Researcher: Which surface does this 71-residue minibinder cover on its target, an ATP-binding cassette domain-containing protein from Rhodoferax?

Target: MQGEESSGKTSLLRLLDGTLVADGGSLQVAGVHWHQDPQRYRAQVFRTDPSSELPLQLTALQWLDEVRLRYPAFDAAGVAAWIERLSLREHQNKPMYMLSTGSRRKVWLVAAFASGAALTLLDQPFAALDQASIMAACDLLRDAARQGDRAWVIADYAAPAGLALAQTITLD

Starting binder: MVFEVELERRDGGDFDAVIIAIAPSEERLAELAELLAEALRQLLRRDPRVLDVTGDYDPRTGRARFRIRRR

Predicted structure:
Amino acid sequence: MQGEESSGKTSLLRLLDGTLVADGGSLQVAGVHWHQDPQRYRAQVFRTDPSSELPLQLTALQWLDEVRLRYPAFDAAGVAAWIERLSLREHQNKPMYMLSTGSRRKVWLVAAFASGAALTLLDQPFAALDQASIMAACDLLRDAARQGDRAWVIADYAAPAGLALAQTITLD
Amino acid sequence: MVFEVELERRDGGDFDAVIIAIAPSEERLAELAELLAEALRQLLRRDPRVLDVTGDYDPRTGRARFRIRRR
């Protein structure tokens, strides 16, 4: 079932970001343990959720400002460059409900890059993107992976060709 | 550094999902693999046929393995 597959990946990511309540556990990101301080734990993790209705009445720039208020390491100086590299300049001041599915996903990617979170979770980040946008997103991910202490998790049905350095791990 | 985890059904079926982990070092990848294993155990606890999930990261091969034990 297509819904079960999507639900499984999304539920895994919701456990990782601390929004699903863990049944006792040892989740820890950046030295912060979920069970000791769940609020600080959630501040270490940013998860894209492009199906969320929460930001639809906001422009991309307004949504990014809300992300800034929640993530202490938010990189305001980089926002304009990420908007340009993902071809969002003409869309940044439109309410997000007016954007295509692909453009909304790209706004969530800008939020992910800008958040500065120690762990960033991308749920199907390339869906509905054209090839040029996929390549730009992969280039940005490679750049981010070379800098700082941030870790990234991408959940999808297949890995894009632009991330060909992946090693396959089979669950037995 | 980048590694990929494929969640495969034990019965030999197709993959349910691909998880790609990206971290700046092998140590960070190992920490991320442990985090993923714990989250997967909690997710699968909701399926009464799943008894346990284990996983580890082997820096010598650059691979992580997760095992799902079912009734």

Modeller: Its first strand pairs with the target's strand from Trp152 to Asp156, and its helix covers the target's Leu12, Leu15, Leu16 and Leu27. All structures and binding outcomes here are computed, not measured. Mutations are in the binder, and the residues they touch are the target's.

Researcher: Could valine 5 to tyrosine, phenylalanine 15 to glutamate and glutamate 38 to alanine boost binding? Val5 grazes Ile169, Phe15 has no steady partner, and Glu38 rests on Leu27.

Modeller: No, predicted binding stays level. Glu15 reaches Ser7 while Ala38 nearly loses Leu27, possibly an even trade.

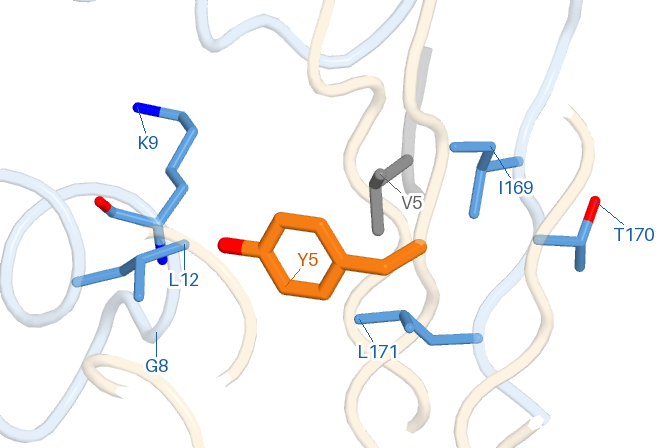
Valine 5 to tyrosine with the target's Ile169 and Leu171, old side chain gray (overlaid on the new pose), new orange, target blue. In every panel, a dashed line is a polar contact in that particular model; the text counts only contacts that most of the models share.

Researcher: Does affinity rise or fall with glutamate 8 to arginine, phenylalanine 15 to glutamate and valine 18 to threonine? Glu8 touches Thr170, Phe15 nothing steadily, and Val18 touches Ala158 and bonds to Asp156.

Modeller: Neither; predicted affinity is about unchanged. Glu15 meets Tyr157. Thr18 loses Ala158 but keeps the bond, which runs between backbones.

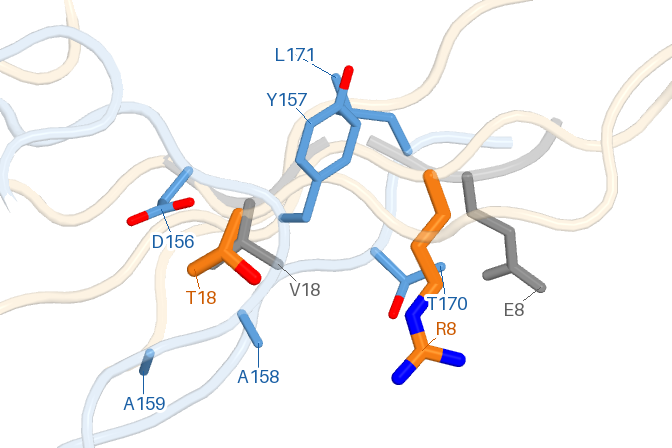
Valine 18 to threonine and glutamate 8 to arginine, with the target's Asp156 and Thr170.

Researcher: Is a mutant with valine 2 to proline, valine 5 to tyrosine, phenylalanine 15 to glutamate and alanine 17 to phenylalanine better, worse or the same? Val2 touches Ala166, Val5 grazes Ile169, Phe15 is unpartnered, and Ala17 touches Lys9.

Modeller: Better, by prediction, so it becomes the running best. Pro2 meets Ala145, and Phe17 spreads across Gly8, Lys9, Leu12 and Tyr157. The ring plausibly fills space alanine leaves open, though it isn't tested alone.

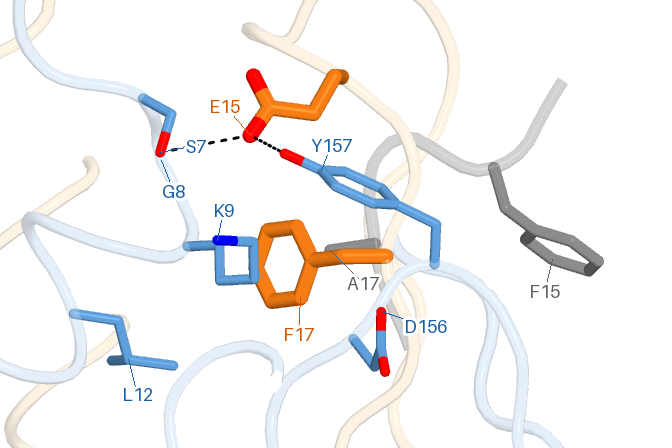
Alanine 17 to phenylalanine and phenylalanine 15 to glutamate, with the target's Lys9, Leu12 and Tyr157.

Researcher: Do glutamate 8 to arginine, isoleucine 22 to leucine, proline 48 to glycine and isoleucine 68 to valine help or hurt? Glu8 contacts Thr168 and Ile169, Ile22 Ala145 and Trp152, and Ile68 just brushes Asp172; Pro48 is free.

Modeller: Neither, in the predictions. Leu22 adds Ile154, but Arg8 and Val68 lose contact, perhaps offsetting it.

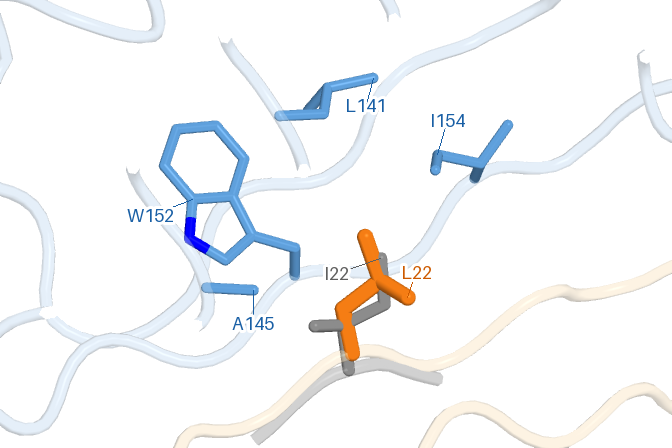
Isoleucine 22 to leucine, with the target's Ala145, Trp152 and Ile154.

Researcher: Are isoleucine 19 to leucine, isoleucine 20 to tryptophan and arginine 65 to tryptophan an upgrade? Ile19 touches Leu12, Val153 and Ala155; Ile20 bonds to Ile154 and touches Ala159 and Leu165; Arg65 skims Gln167 and Ile169.

Modeller: No, a predicted sideways move. The binder shifts, Leu19 loses Leu12, and Trp20 retains only Ile154. Trp65 finds Leu163 and Leu165, which may compensate.

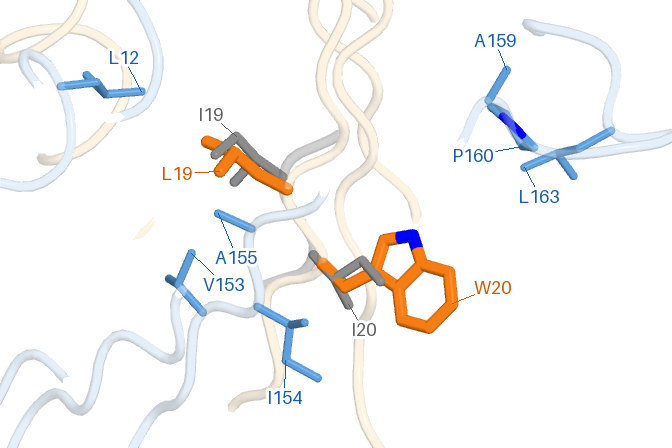
Isoleucine 20 to tryptophan and isoleucine 19 to leucine, with the target's Val153, Ile154 and Ala155.

Researcher: Could glutamate 15 to serine and alanine 21 to tryptophan strengthen binding? Glu15 has no steady partner here, and Ala21 grazes Trp152.

Modeller: No, predicted binding drops. Ser15 stays free and Trp21 gains Val153 and Ile169, so the contacts don't explain the loss.

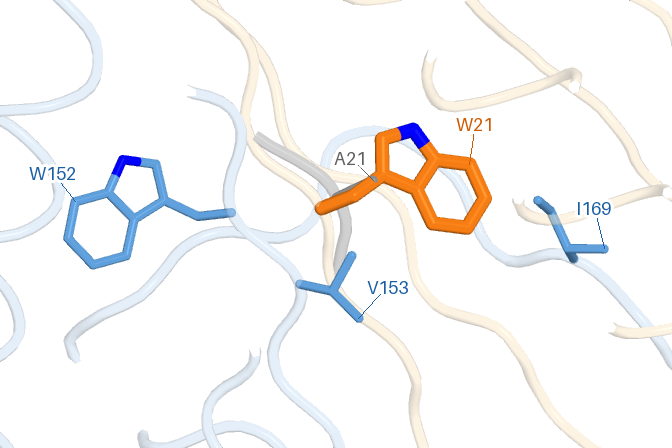
Alanine 21 to tryptophan, with the target's Trp152, Val153 and Ile169.

Researcher: Is affinity gained or lost with isoleucine 22 to leucine, leucine 35 to arginine and alanine 64 to glycine? Ile22 contacts Ala145 and Trp152, Leu35 covers Leu16 and Leu27, and Ala64 skims Ile169.

Modeller: The mutant gains predicted affinity and becomes the running best. Leu22 adds Leu141, Arg35 makes only glancing contact, and Gly64 none. The binder shifts, its Pro2 bonding to Ala161 and its Phe3 reaching Ile134 and Ala158. That seating may explain the gain, since Leu22 also appears in a level mutant.

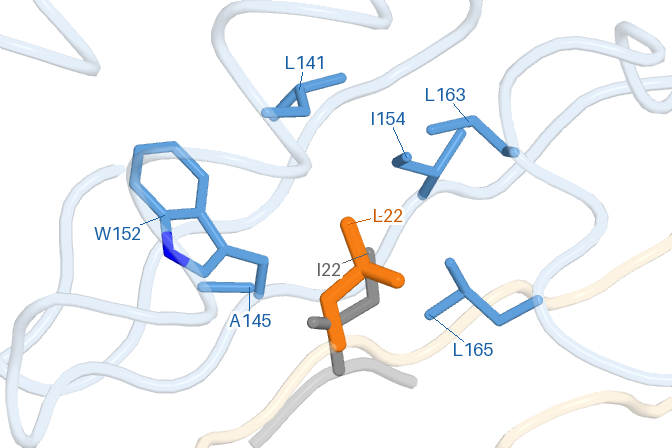
Isoleucine 22 to leucine, with the target's Leu141, Ala145 and Trp152.

Researcher: How do isoleucine 20 to methionine, leucine 43 to alanine and arginine 46 to tyrosine compare with the running best? Ile20 contacts Ile154, Ala159 and Leu163, Leu43 touches Leu15, and Arg46 bonds to Val21's backbone.

Modeller: Predicted binding is far worse, with no reliable placement of the binder to inspect. Disturbing strand and helix anchors together may be too much.

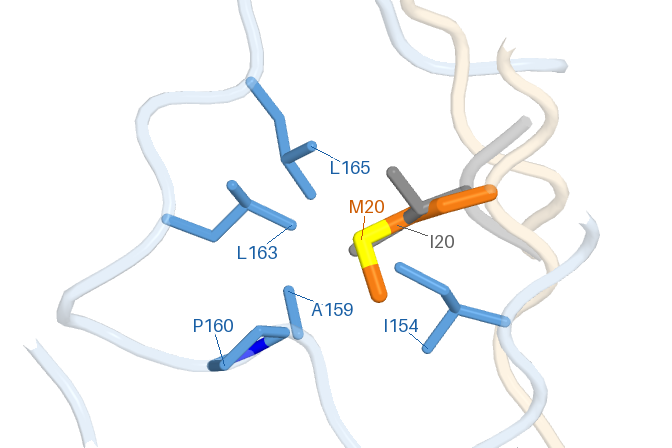
Isoleucine 20 to methionine, with the target's Ile154, Ala159 and Leu163.

Researcher: Do leucine 36 to isoleucine, leucine 40 to phenylalanine, arginine 63 to lysine and arginine 70 to leucine hurt or help? Leu36 grazes Leu12 and Leu16, Leu40 touches Leu12, Arg63 skims Leu163 and Ala164, and Arg70 bonds to Ser6's backbone.

Modeller: They hurt predicted binding badly. Lys63 bonds to Leu163 and Phe40 keeps Leu12, but Leu70 cannot make arginine's hydrogen bond. The binder shifts and loses those Pro2 and Phe3 contacts, which may also matter.

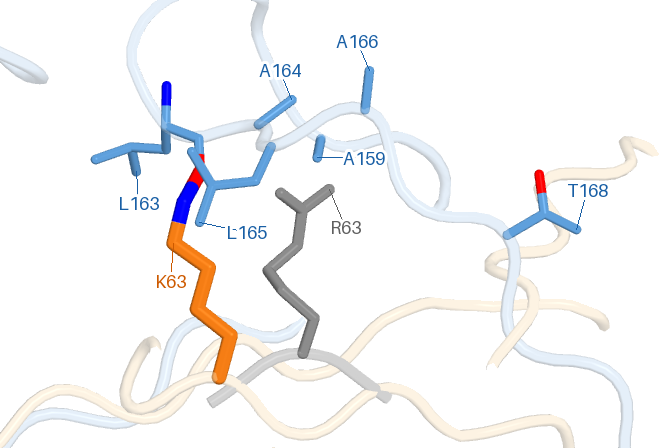
Arginine 63 to lysine, with the target's Leu163, Ala164 and Leu165.

Researcher: Are glutamate 4 to valine, arginine 9 to leucine and arginine 49 to tyrosine an upgrade? The binder's Glu4 bonds to Ala159 through the backbone, Arg9 brushes Ser7 and Tyr157, and Arg49 brushes the target's Glu4.

Modeller: No, a large predicted downgrade. Val4 moves to Gln167, and Leu9 and Tyr49 hold nothing. The binder's opening loop again slips, a possible cause.

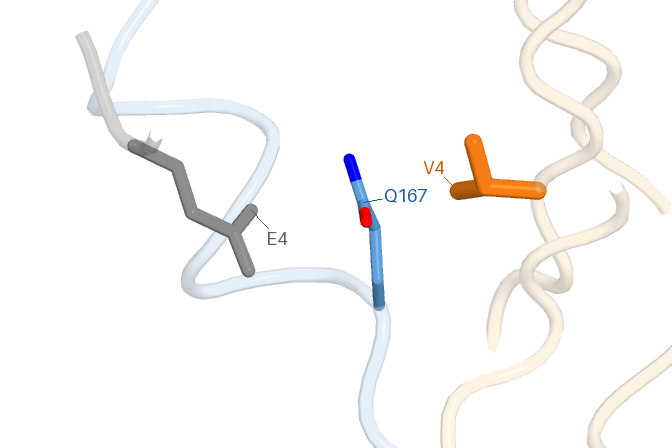
Glutamate 4 to valine, with the target's Gln167.

Researcher: Could phenylalanine 3 to tryptophan, glutamate 15 to threonine and glutamate 38 to glutamine boost binding? Phe3 touches Ile134 and Ala158 to Pro160, and Glu38 touches Gly25. Glu15 now hydrogen-bonds to Tyr157 and the backbone of Gly8 and Lys9.

Modeller: No, predicted binding falls sharply. The pose shifts, Trp3 and Thr15 lose their partners, and Gln38 only skims. Threonine is uncharged and probably too short to replace a carboxylate that suits backbone amides.

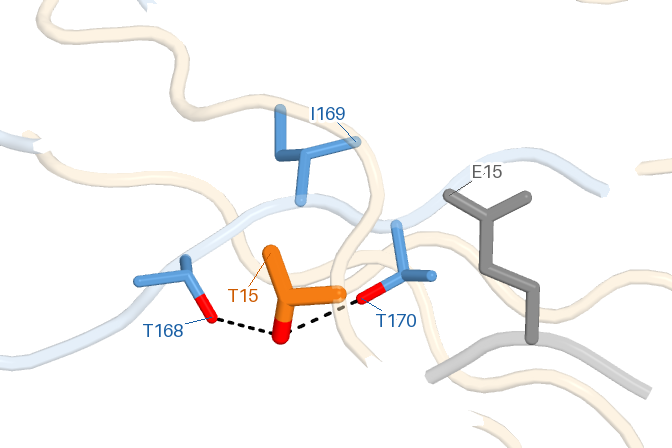
Glutamate 15 to threonine, with the target's Thr168, Ile169 and Thr170.

Researcher: Does affinity rise or fall with arginine 9 to tyrosine and alanine 33 to valine? Arg9 brushes Ser7 and Tyr157; Ala33 is unpartnered.

Modeller: Predicted affinity falls steeply. Neither new residue makes steady contact, so local contacts explain little, though the binder's opening loop slips here too.

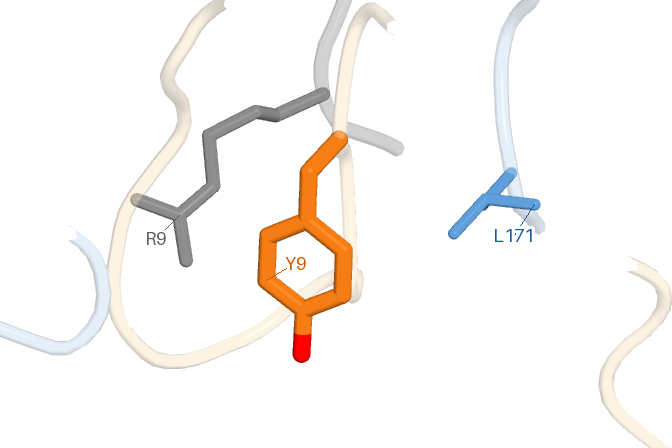
Arginine 9 to tyrosine, with the target's Leu171.

Researcher: Is a mutant with glutamate 15 to arginine, leucine 22 to valine and glutamine 42 to phenylalanine better, worse or the same? Glu15 holds Gly8, Lys9 and Tyr157; Leu22 touches Leu141, Ala145 and Trp152; Gln42 touches Leu15 and Ala22 and bonds to Asp23's backbone.

Modeller: Far worse, as modelled. The binder shifts, Arg15 loses glutamate's bonds, the shorter Val22 misses Leu141, and Phe42 cannot bond to Asp23. Each could contribute.

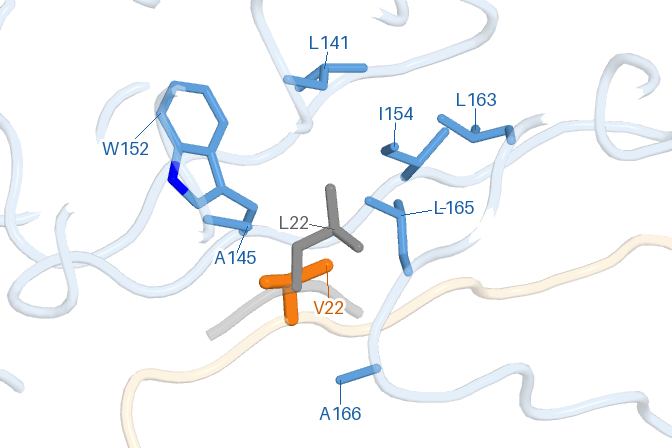
Leucine 22 to valine, with the target's Leu141, Ala145 and Trp152.

Researcher: Do methionine 1 to aspartate and arginine 35 to leucine help or hurt? Met1 touches Met135, and Arg35 grazes Leu16 and Gln28.

Modeller: They help predicted binding, making this the running best. Asp1 is free and the binder's Phe3 sheds contacts, but the restored Leu35 nestles against Leu16, Leu27 and Val29. That greasy patch likely prefers leucine to a charge, so Arg35's earlier mutant may have gained despite it.

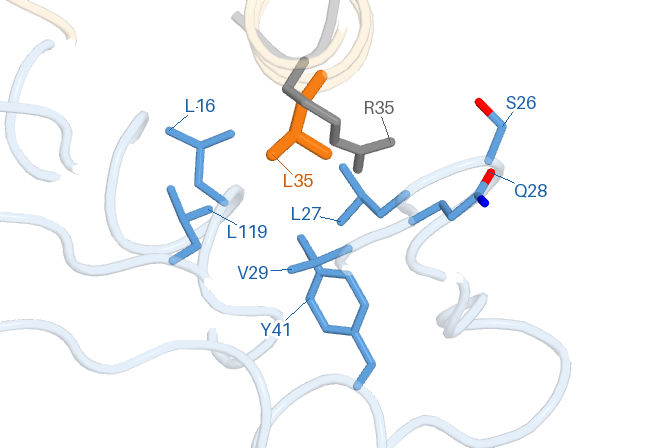
Arginine 35 to leucine, with the target's Leu16, Leu27 and Val29.

Researcher: Are valine 18 to threonine, isoleucine 19 to valine and glycine 64 to alanine an upgrade? Val18 contacts Asp156 and Ala158, Ile19 touches Val153 and Ala155, and Gly64 is free.

Modeller: No, a large predicted downgrade. Thr18 keeps only its backbone bond, Val19 scarcely reaches the target, Ala64 stays free, and the binder shifts. Thr18 is tolerated in an earlier mutant, so shortening position 19 is a likelier cause, though not isolated.

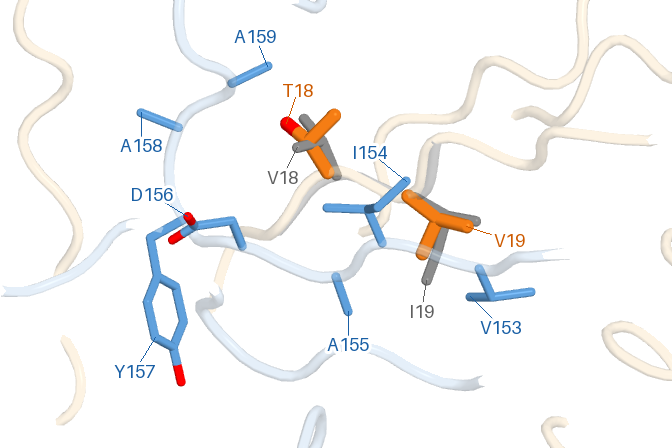
Valine 18 to threonine and isoleucine 19 to valine, with the target's Val153, Ala155 and Asp156.

Researcher: Which design is best overall?

Modeller: The one carrying Asp1, Pro2, Tyr5, Glu15, Phe17, Leu22 and Gly64, with Leu35 restored. Its predicted binding is far better than the start's, with a confidently modelled interface.

Final binder: DPFEYELERRDGGDEDFVIIALAPSEERLAELAELLAEALRQLLRRDPRVLDVTGDYDPRTGRGRFRIRRR

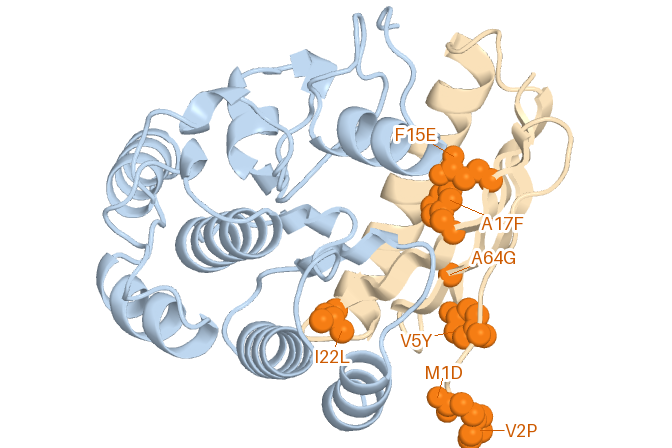
The whole final complex, target pale blue and binder pale orange, with side chains that differ from the start as orange spheres.

Researcher: What does this target want from a binder?

Modeller: The predictions favor a strand whose Val18, Ile20 and Leu22 pair with the target's Asp156, Ile154 and Trp152, with sizeable aliphatic side chains at binder positions 19 and 22. The binder's Phe17 covers the target's Lys9, Leu12 and Tyr157, while its Glu15 bonds to the backbone nearby.

On the binder's helix, they favor leucines at 35, 40 and 43 against the target's leucine patch, with Gln42 hydrogen-bonding at the rim, as Arg70 does from another strand. Judging from combined mutations, avoid shrinking the binder's hydrophobic anchors, charging its position 35, adding tryptophan at 21, or replacing its Glu15 or Arg9.